Researcher: The target is the bacterial small ribosomal subunit protein bS20.

Target sequence: MANIKSQIKRNRQNEKRRLRNKAVKSELKTRAKRALEAAEAGDRERAEELLRLAQKRIDMAAAKGILHKNTAARRKARLTRRVRALLG

Starting minibinder: SEERRMIREMIREARRILRESKRMSVEELKREIEELGRKLEELSRKFGNEDIRQLARVMKFVARKGKDERARKSARRQLRYLVIDLRDIKREVQ

Modelled complex:
């Protein structure tokens, strides 16, 4: 059984990881929002570029293990559908 | 959870509208989709779910487009996508 000092260290590391993952997930939401806002404004070129960048960030999060690959795939598909619906 | 239950309700509503859309006028369909968008917005506000809020915006946008049979076909397609998207989001909700 791990001693108390080892347990405290693990808890602090787990909390740091949780906060970093939360920050990455927040960045993903911001990037998706920017792509959707450009699409709603009818700015096709900006929306498509922002969509590409958001999908790249989703893939990077999956590569780092922050998102499961299936979750990343579903989020990319969802974002693509929403952007395209707004562009028409 | 209550959020998951309400998402399931929205999925059922979207499927009902889709099933009945063949018997609706285009105007009736657009009103149903706009109302669904409003319910999604309220759900998103209650739980702070940004993904659902964006779906609500898309549905309201779709409800305002077109007045012909192409608009019906597009609206039906967006309802099918909405069902898929809501199921995906539900998977991520606790």
């Amino acid at each position: 059984m791990a001693n108390i000092k080892s347990q405290i260290k693990r808890n602090r590391q787990n909390e740091k990881r949780r906060l970093r993952n939360k920050a990455v997930k927040s960045e993903l939401k911001t990037r998706a929002k920017r792509a959707l806002e450009a699409a709603e404004a009818g700015d096709r070129e900006r929306a498509e570029e922002l969509l590409r960048l958001a999908q790249k960030r989703i893939d990077m999060a999956a590569a780092k293990g922050i998102l499961h690959k299936n979750t990343a795939a579903r989020r990319k598909a969802r974002l693509t559908r929403r952007v395209r619906a707004l562009l028409g | 959870s209550e959020e998951r239950r309400m998402i399931r309700e929205m999925i059922r509503e979207a499927r009902r509208i889709l099933r009945e859309s063949k018997r609706m006028s285009v105007e009736e369909l657009k009103r149903e989709i706009e109302e669904l968008g409003r319910k999604l917005e309220e759900l998103s506000r209650k739980f702070g779910n940004e993904d659902i809020r964006q779906l609500a915006r898309v549905m309201k946008f779709v409800a305002r487009k077109g007045k012909d049979e192409r608009a019906r076909k597009s609206a039906r397609r967006q309802l099918r996508y909405l069902v898929i998207d809501l199921r995906d989001i539900k998977r991520e909700v606790q």

Modeller: Every structure and outcome here is computed, and no statement about binding has been tested by experiment.

Researcher: The first round puts alanine in place of the binder's Gln54, which rests against target Leu36. What happens?

Modeller: This is expected to reduce affinity. Ala54 only grazes the target's Leu36 and Arg82, so a methyl group is probably too short to cover that surface. The starting design remains the baseline.

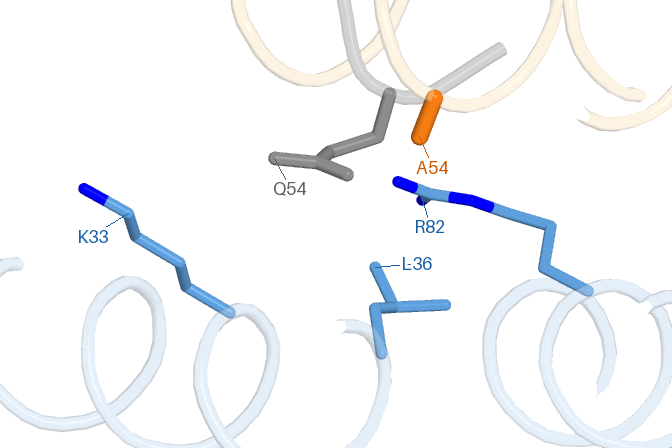
Alanine in place of Gln54 near target Lys33, Leu36 and Arg82, with the old side chain gray, the new one orange and target residues blue. Here and below, any dashes link polar atoms that lie close in one sampled model; the text follows the consensus of the predictions, so the two can differ.

Researcher: What about valine in place of Asp85 and tryptophan in place of Arg91? Asp85 lies against target Arg78 and forms a salt bridge with target Arg81, while Arg91 leans on the target's like-charged Arg74.

Modeller: A large drop in affinity is expected, and the complex cannot be modelled reliably. Losing an acid that faces arginines is a plausible cause, but the bulky tryptophan could also be responsible.

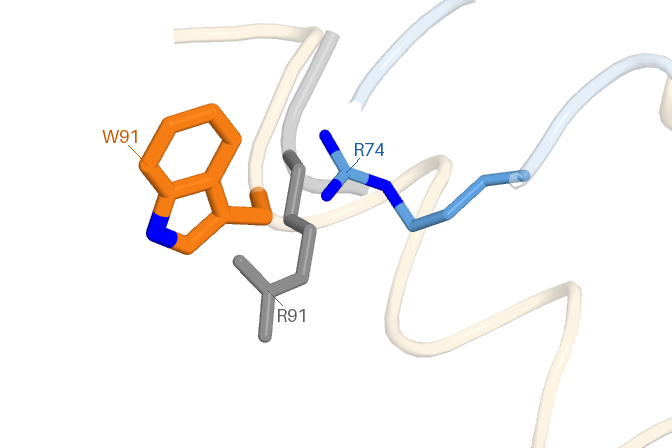
Tryptophan in place of Arg91 near target Arg74, overlaid on the baseline pose.

Researcher: The binder's Asp88 lies against target Arg74 and pairs with its charge. How does glutamate in place of Asp88 fare?

Modeller: It is expected to reduce affinity sharply. Glu88 still touches Arg74, but its salt bridge moves to target Arg78. The binder's Glu92 also switches to Arg78, leaving target Arg75. Although new polar contacts form with target Arg82, the longer acid seems to draw charge pairing away from Arg74 and Arg75.

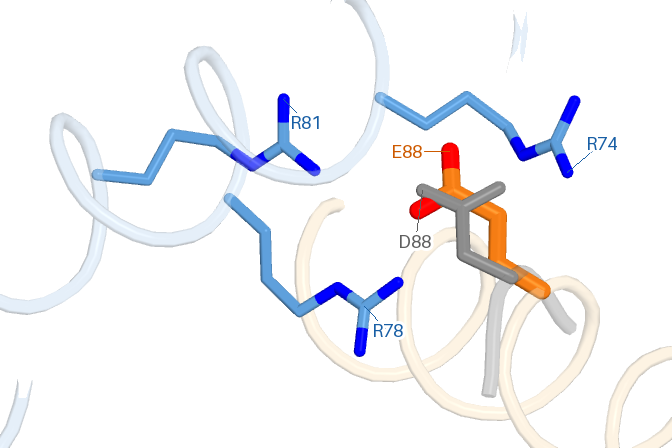
Glutamate in place of Asp88, with target Arg74, Arg78 and Arg81.

Researcher: Take methionine in place of Glu50 and tryptophan in place of Tyr81, both on the binder. Glu50 brushes target Lys33, and Tyr81 lies along target Arg81.

Modeller: Together they are expected to reduce affinity greatly. No dependable binding arrangement emerges, so the contacts cannot show which substitution is at fault.

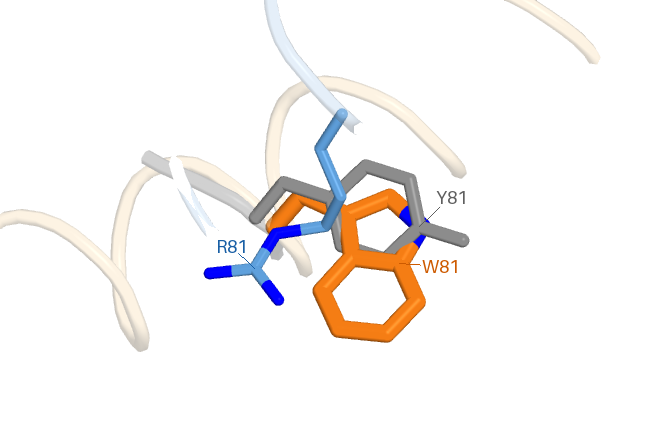
Tryptophan in place of Tyr81 beside target Arg81.

Researcher: And glutamate in place of Asp51, the binder residue that makes a salt bridge with target Arg78?

Modeller: Affinity is expected to fall. Yet Glu51 pairs with both Arg78 and Arg82 of the target, and the binder's Glu92 gains a bridge to Arg78. These contacts do not explain the decline, and they show that extra salt bridges need not improve a design.

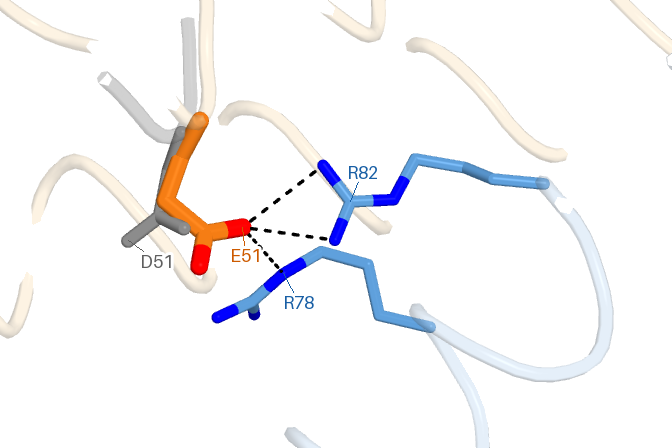
Glutamate in place of Asp51, with target Arg78 and Arg82.

Researcher: Suppose the binder has alanine in place of Asp51 and histidine in place of Tyr81, the residues meeting target Arg78 and Arg81 respectively.

Modeller: That pair is expected to reduce affinity severely. His81 stays against Arg81, but Ala51 hardly reaches the target's Arg78 or Arg82, and binder Asp88 loses its bridge to target Arg74. The lost charge pairs probably matter, though the smaller ring may contribute.

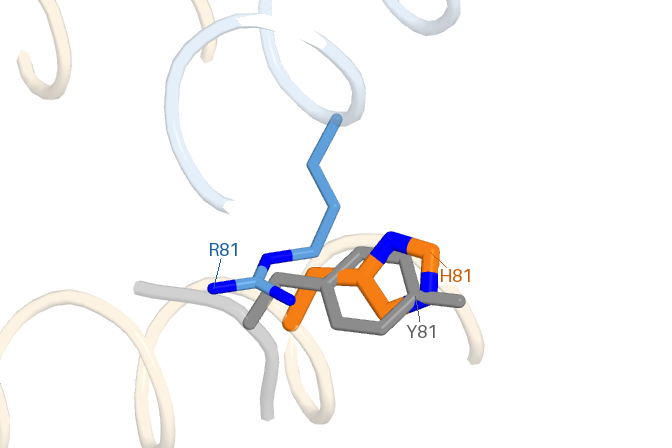
Histidine in place of Tyr81 beside target Arg81.

Researcher: What does leucine in place of Glu50 do alone, given how lightly that binder residue touches target Lys33?

Modeller: Lower affinity is expected. Leu50 finds no lasting partner, and the bridge from binder Asp88 to target Arg74 disappears. A hydrophobic side chain apparently gains nothing at this polar edge.

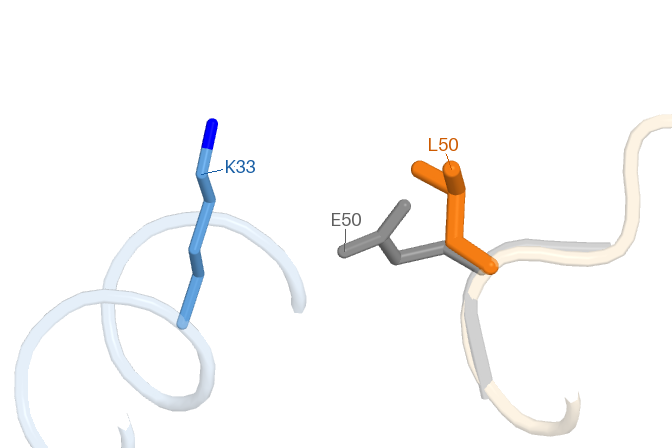
Leucine in place of Glu50 near target Lys33.

Researcher: Consider aspartate in place of Phe61 with tryptophan in place of Tyr81. These binder rings cover target Leu86 and Arg81 respectively.

Modeller: The pair is expected to reduce affinity heavily, and its placement on the target is uncertain. A charged group is a poor partner for leucine, but tryptophan at 81 has already appeared in another much weaker prediction, so either could be the cause.

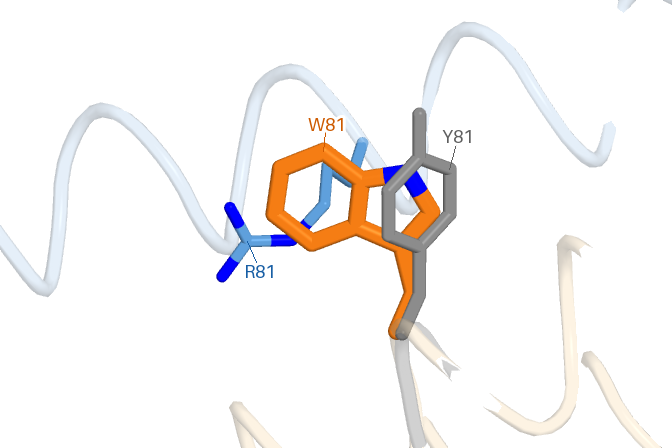
Tryptophan in place of Tyr81 near target Arg81, overlaid on the baseline pose.

Researcher: How about serine in place of Glu50 and asparagine in place of Gln54, the binder residues skimming target Lys33 and resting on target Leu36?

Modeller: This is expected to enhance affinity, and both substitutions enter the baseline. Asn54 keeps the Leu36 contact that alanine largely gave up, while Ser50 lightly touches target Lys29. The binder's Arg53 no longer sits close to Lys33, which may ease repulsion, although that also happened in rounds with poorer predictions. Neither substitution can take the credit alone.

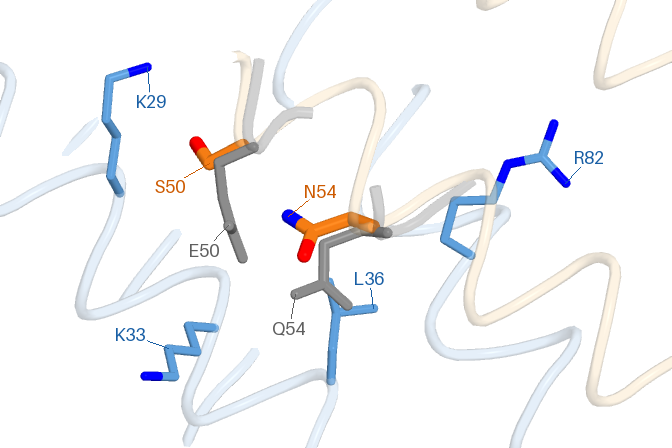
Asparagine in place of Gln54 and serine in place of Glu50, with target Lys29, Lys33, Leu36 and Arg82.

Researcher: On that baseline, what of alanine in place of Leu55 and histidine in place of Phe61? Leu55 presses on target Arg82, and Phe61 on target Glu40 and Leu86.

Modeller: Again the change is expected to enhance affinity, so both carry forward. His61 stays against Leu86 and hydrogen bonds to its backbone, which phenylalanine's ring cannot do. Ala55 makes only slight contact with Arg82, while binder Asp51 gains a salt bridge and a backbone hydrogen bond to that arginine. Trimming the leucine may give Arg82 room, but the two effects are not separated.

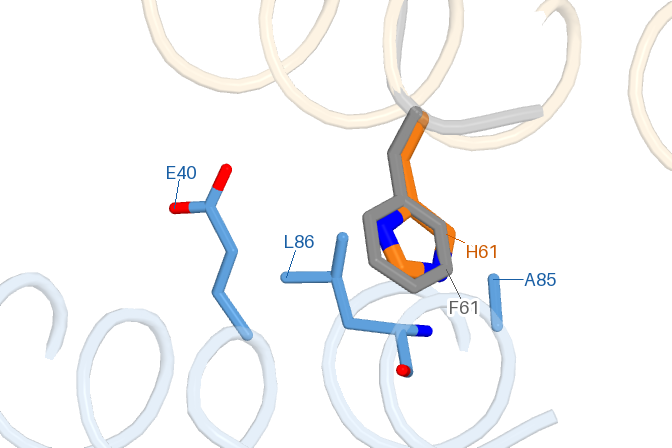
Histidine in place of Phe61, with target Glu40, Ala85 and Leu86.

Researcher: Now the binder takes methionine in place of Ala55 and threonine in place of Asp85. Ala55 just reaches target Arg82, and Asp85 meets target Arg78 and Arg81.

Modeller: Expect a steep reduction in affinity, with no trustworthy model of the complex. Methionine might crowd Arg82, and threonine cannot supply the charge that pairs with Arg81.

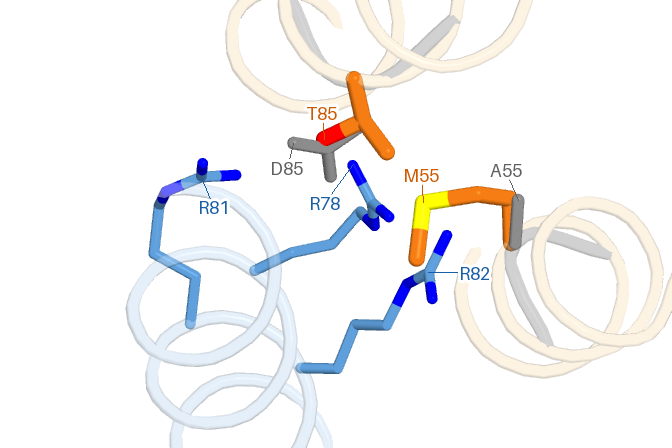
Threonine in place of Asp85 and methionine in place of Ala55, overlaid on the baseline pose, with target Arg78, Arg81 and Arg82.

Researcher: What follows from valine in place of His61 and glutamine in place of Arg91? His61 touches and hydrogen bonds to target Leu86, while Arg91 sits near target Arg74.

Modeller: Affinity is expected to drop a long way, and the binder has no well-defined position. Valine lacks both the ring and its hydrogen bond, which may outweigh any relief from removing the like charge. Glutamine's own effect is unknown.

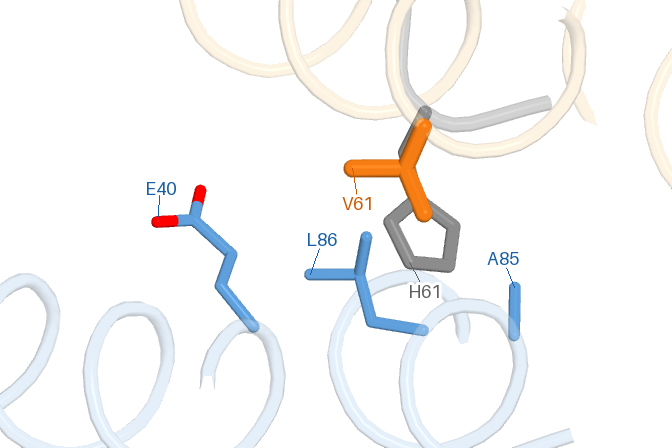
Valine in place of His61, with target Glu40, Ala85 and Leu86.

Researcher: The binder's Asp51 now lies against target Arg78 and bridges both it and Arg82. How does glutamate in place of Asp51 do in this setting?

Modeller: Here it is expected to reduce affinity drastically. Glu51 retains the salt bridges and the backbone hydrogen bond to Arg82, but loses the close fit against Arg78. Given both glutamate results, the shorter acid seems to suit this site better.

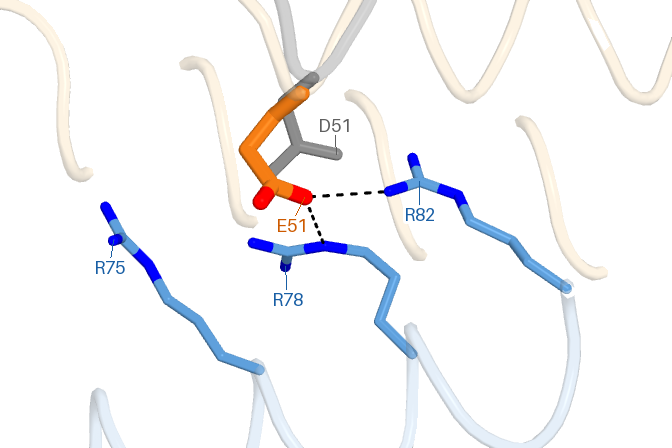
Glutamate in place of Asp51, with target Arg75, Arg78 and Arg82.

Researcher: What about tryptophan in place of Val58 and valine in place of Gln78? The binder's Val58 nestles against target Arg82 and Leu86, and its Gln78 grazes target Ala85.

Modeller: Much lower affinity is expected, and the prediction settles on no reliable arrangement. Tryptophan is probably too large for the space valine fills, though the change at 78 may share the blame.

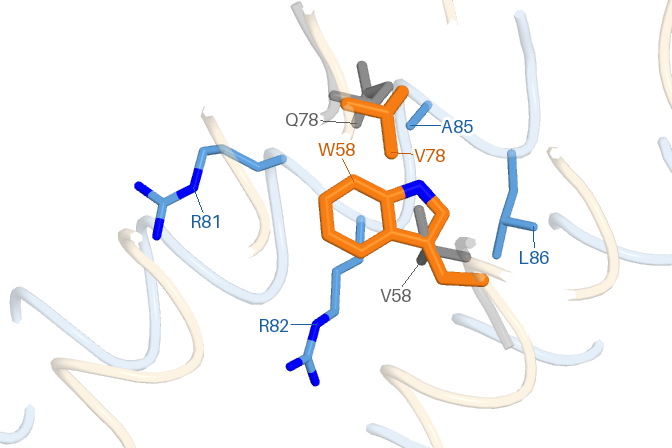
Tryptophan in place of Val58 and valine in place of Gln78, with target Arg81, Arg82, Ala85 and Leu86.

Researcher: The binder's Ser74 has no consistent contact with the target. What does phenylalanine in place of Ser74 do?

Modeller: It is expected to enhance affinity and joins the baseline. Phe74 rests on target Ala85, and binder His61 shifts its hydrogen bond from the backbone of Leu86 to that of Ala85. The ring likely helps by covering a small nonpolar patch that serine cannot reach.

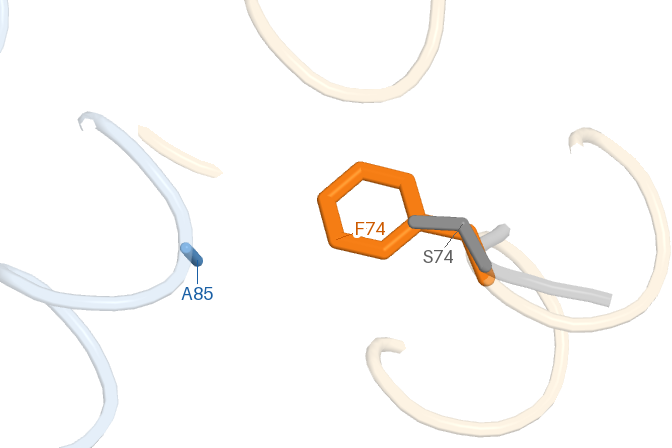
Phenylalanine in place of Ser74 beside target Ala85.

Researcher: Take glutamine in place of Lys65 with tyrosine in place of Phe74. Lys65, in a binder loop, brushes target Gly88, and Phe74 covers target Ala85.

Modeller: These are expected to reduce affinity. Tyr74 hydrogen bonds to the Ala85 backbone instead of covering the residue, and Gln65 loses touch with the target. Nonpolar contact may be worth more at 74, but the lysine could matter too.

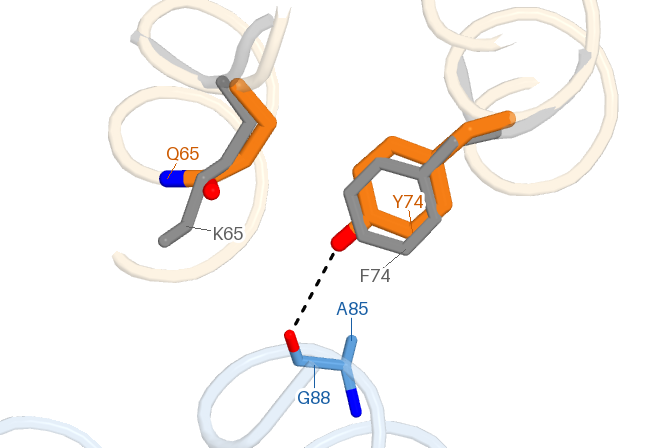
Tyrosine in place of Phe74 and glutamine in place of Lys65, with target Ala85 and Gly88.

Researcher: And asparagine in place of Asp51 with glutamate in place of Lys65? Those binder residues meet the target's Arg78 and Arg82 and, faintly, its Gly88.

Modeller: A major loss of affinity is expected. The binder sits differently, and neither new residue keeps a stable contact. Neutralizing position 51 plausibly removes an anchor, while an acid at 65 could be repelled by the target's terminal carboxylate.

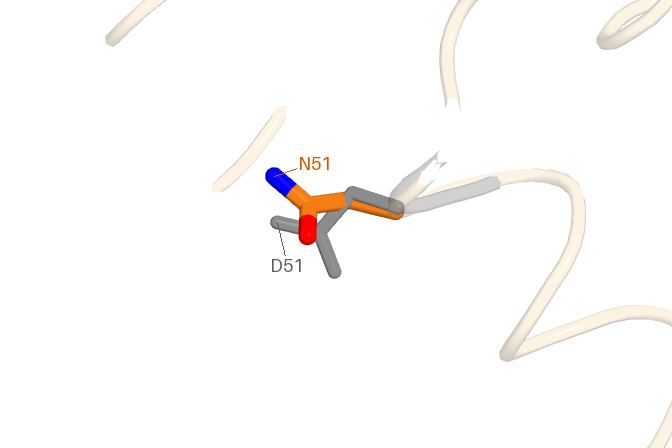
Asparagine in place of Asp51, with the old binder overlaid on the new pose.

Researcher: How do methionine in place of His61 and leucine in place of Lys65 fare? His61 touches target Leu86 and hydrogen bonds to the target's Ala85 backbone, while Lys65 skims target Gly88.

Modeller: They are expected to reduce affinity substantially. Met61 lies against Ala85 and Leu86 without the hydrogen bond, and Leu65 makes no persistent contact. Nonpolar contact may not make up for that bond, although losing the lysine could contribute.

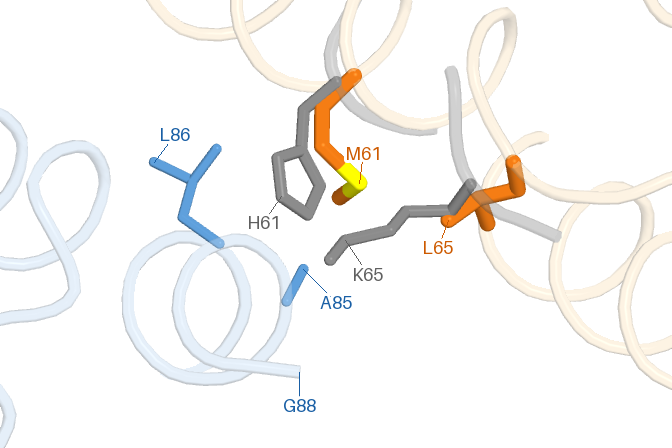
Methionine in place of His61 and leucine in place of Lys65, with target Ala85, Leu86 and Gly88.

Researcher: Which design comes out best overall?

Modeller: The one carrying Ser50, Asn54, Ala55, His61 and Phe74. Its interface is modelled with confidence, and its expected affinity is far above that of the starting design.

Final sequence: SEERRMIREMIREARRILRESKRMSVEELKREIEELGRKLEELSRKFGNSDIRNAARVMKHVARKGKDERARKFARRQLRYLVIDLRDIKREVQ

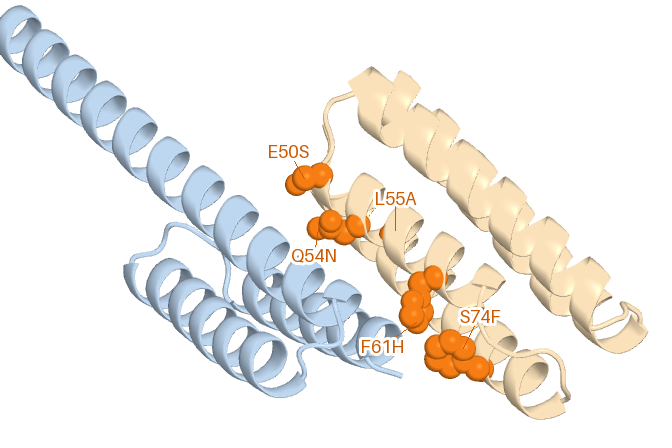
The final complex, with the target pale blue, the binder pale orange and side chains that differ from the start as orange spheres.

Researcher: So what does this target want from a binder?

Modeller: The predictions favor acids from the binder's third and fourth helices facing the target's row of arginines. Asp51 pairs with Arg78 and Arg82, Asp85 with Arg81, Asp88 with Arg74, and Glu92 with Arg75 and Arg78. Length matters, since aspartate outperforms glutamate at both 51 and 88. The binder's Arg57 adds a bridge to target Glu40.

They also favor closely fitted side chains around those charges. Binder Asn54 reaches target Leu36, Val58 meets Arg82 and Leu86, Tyr81 lies along Arg81, and Ile89 touches Arg78. Near the target's C-terminus, binder Phe74 covers Ala85, and His61 offers a ring that also hydrogen bonds to backbone. Small residues at binder positions 50 and 55 do well, though each arrives with a partner.

The predictions argue against lengthening the acids at 51 and 88, cutting 54 back to alanine, or putting leucine at 50. With less certainty, because the substitutions come in pairs, they also disfavor neutralizing 51 or 85, placing tryptophan at 58 or 81, and giving up His61 or Lys65.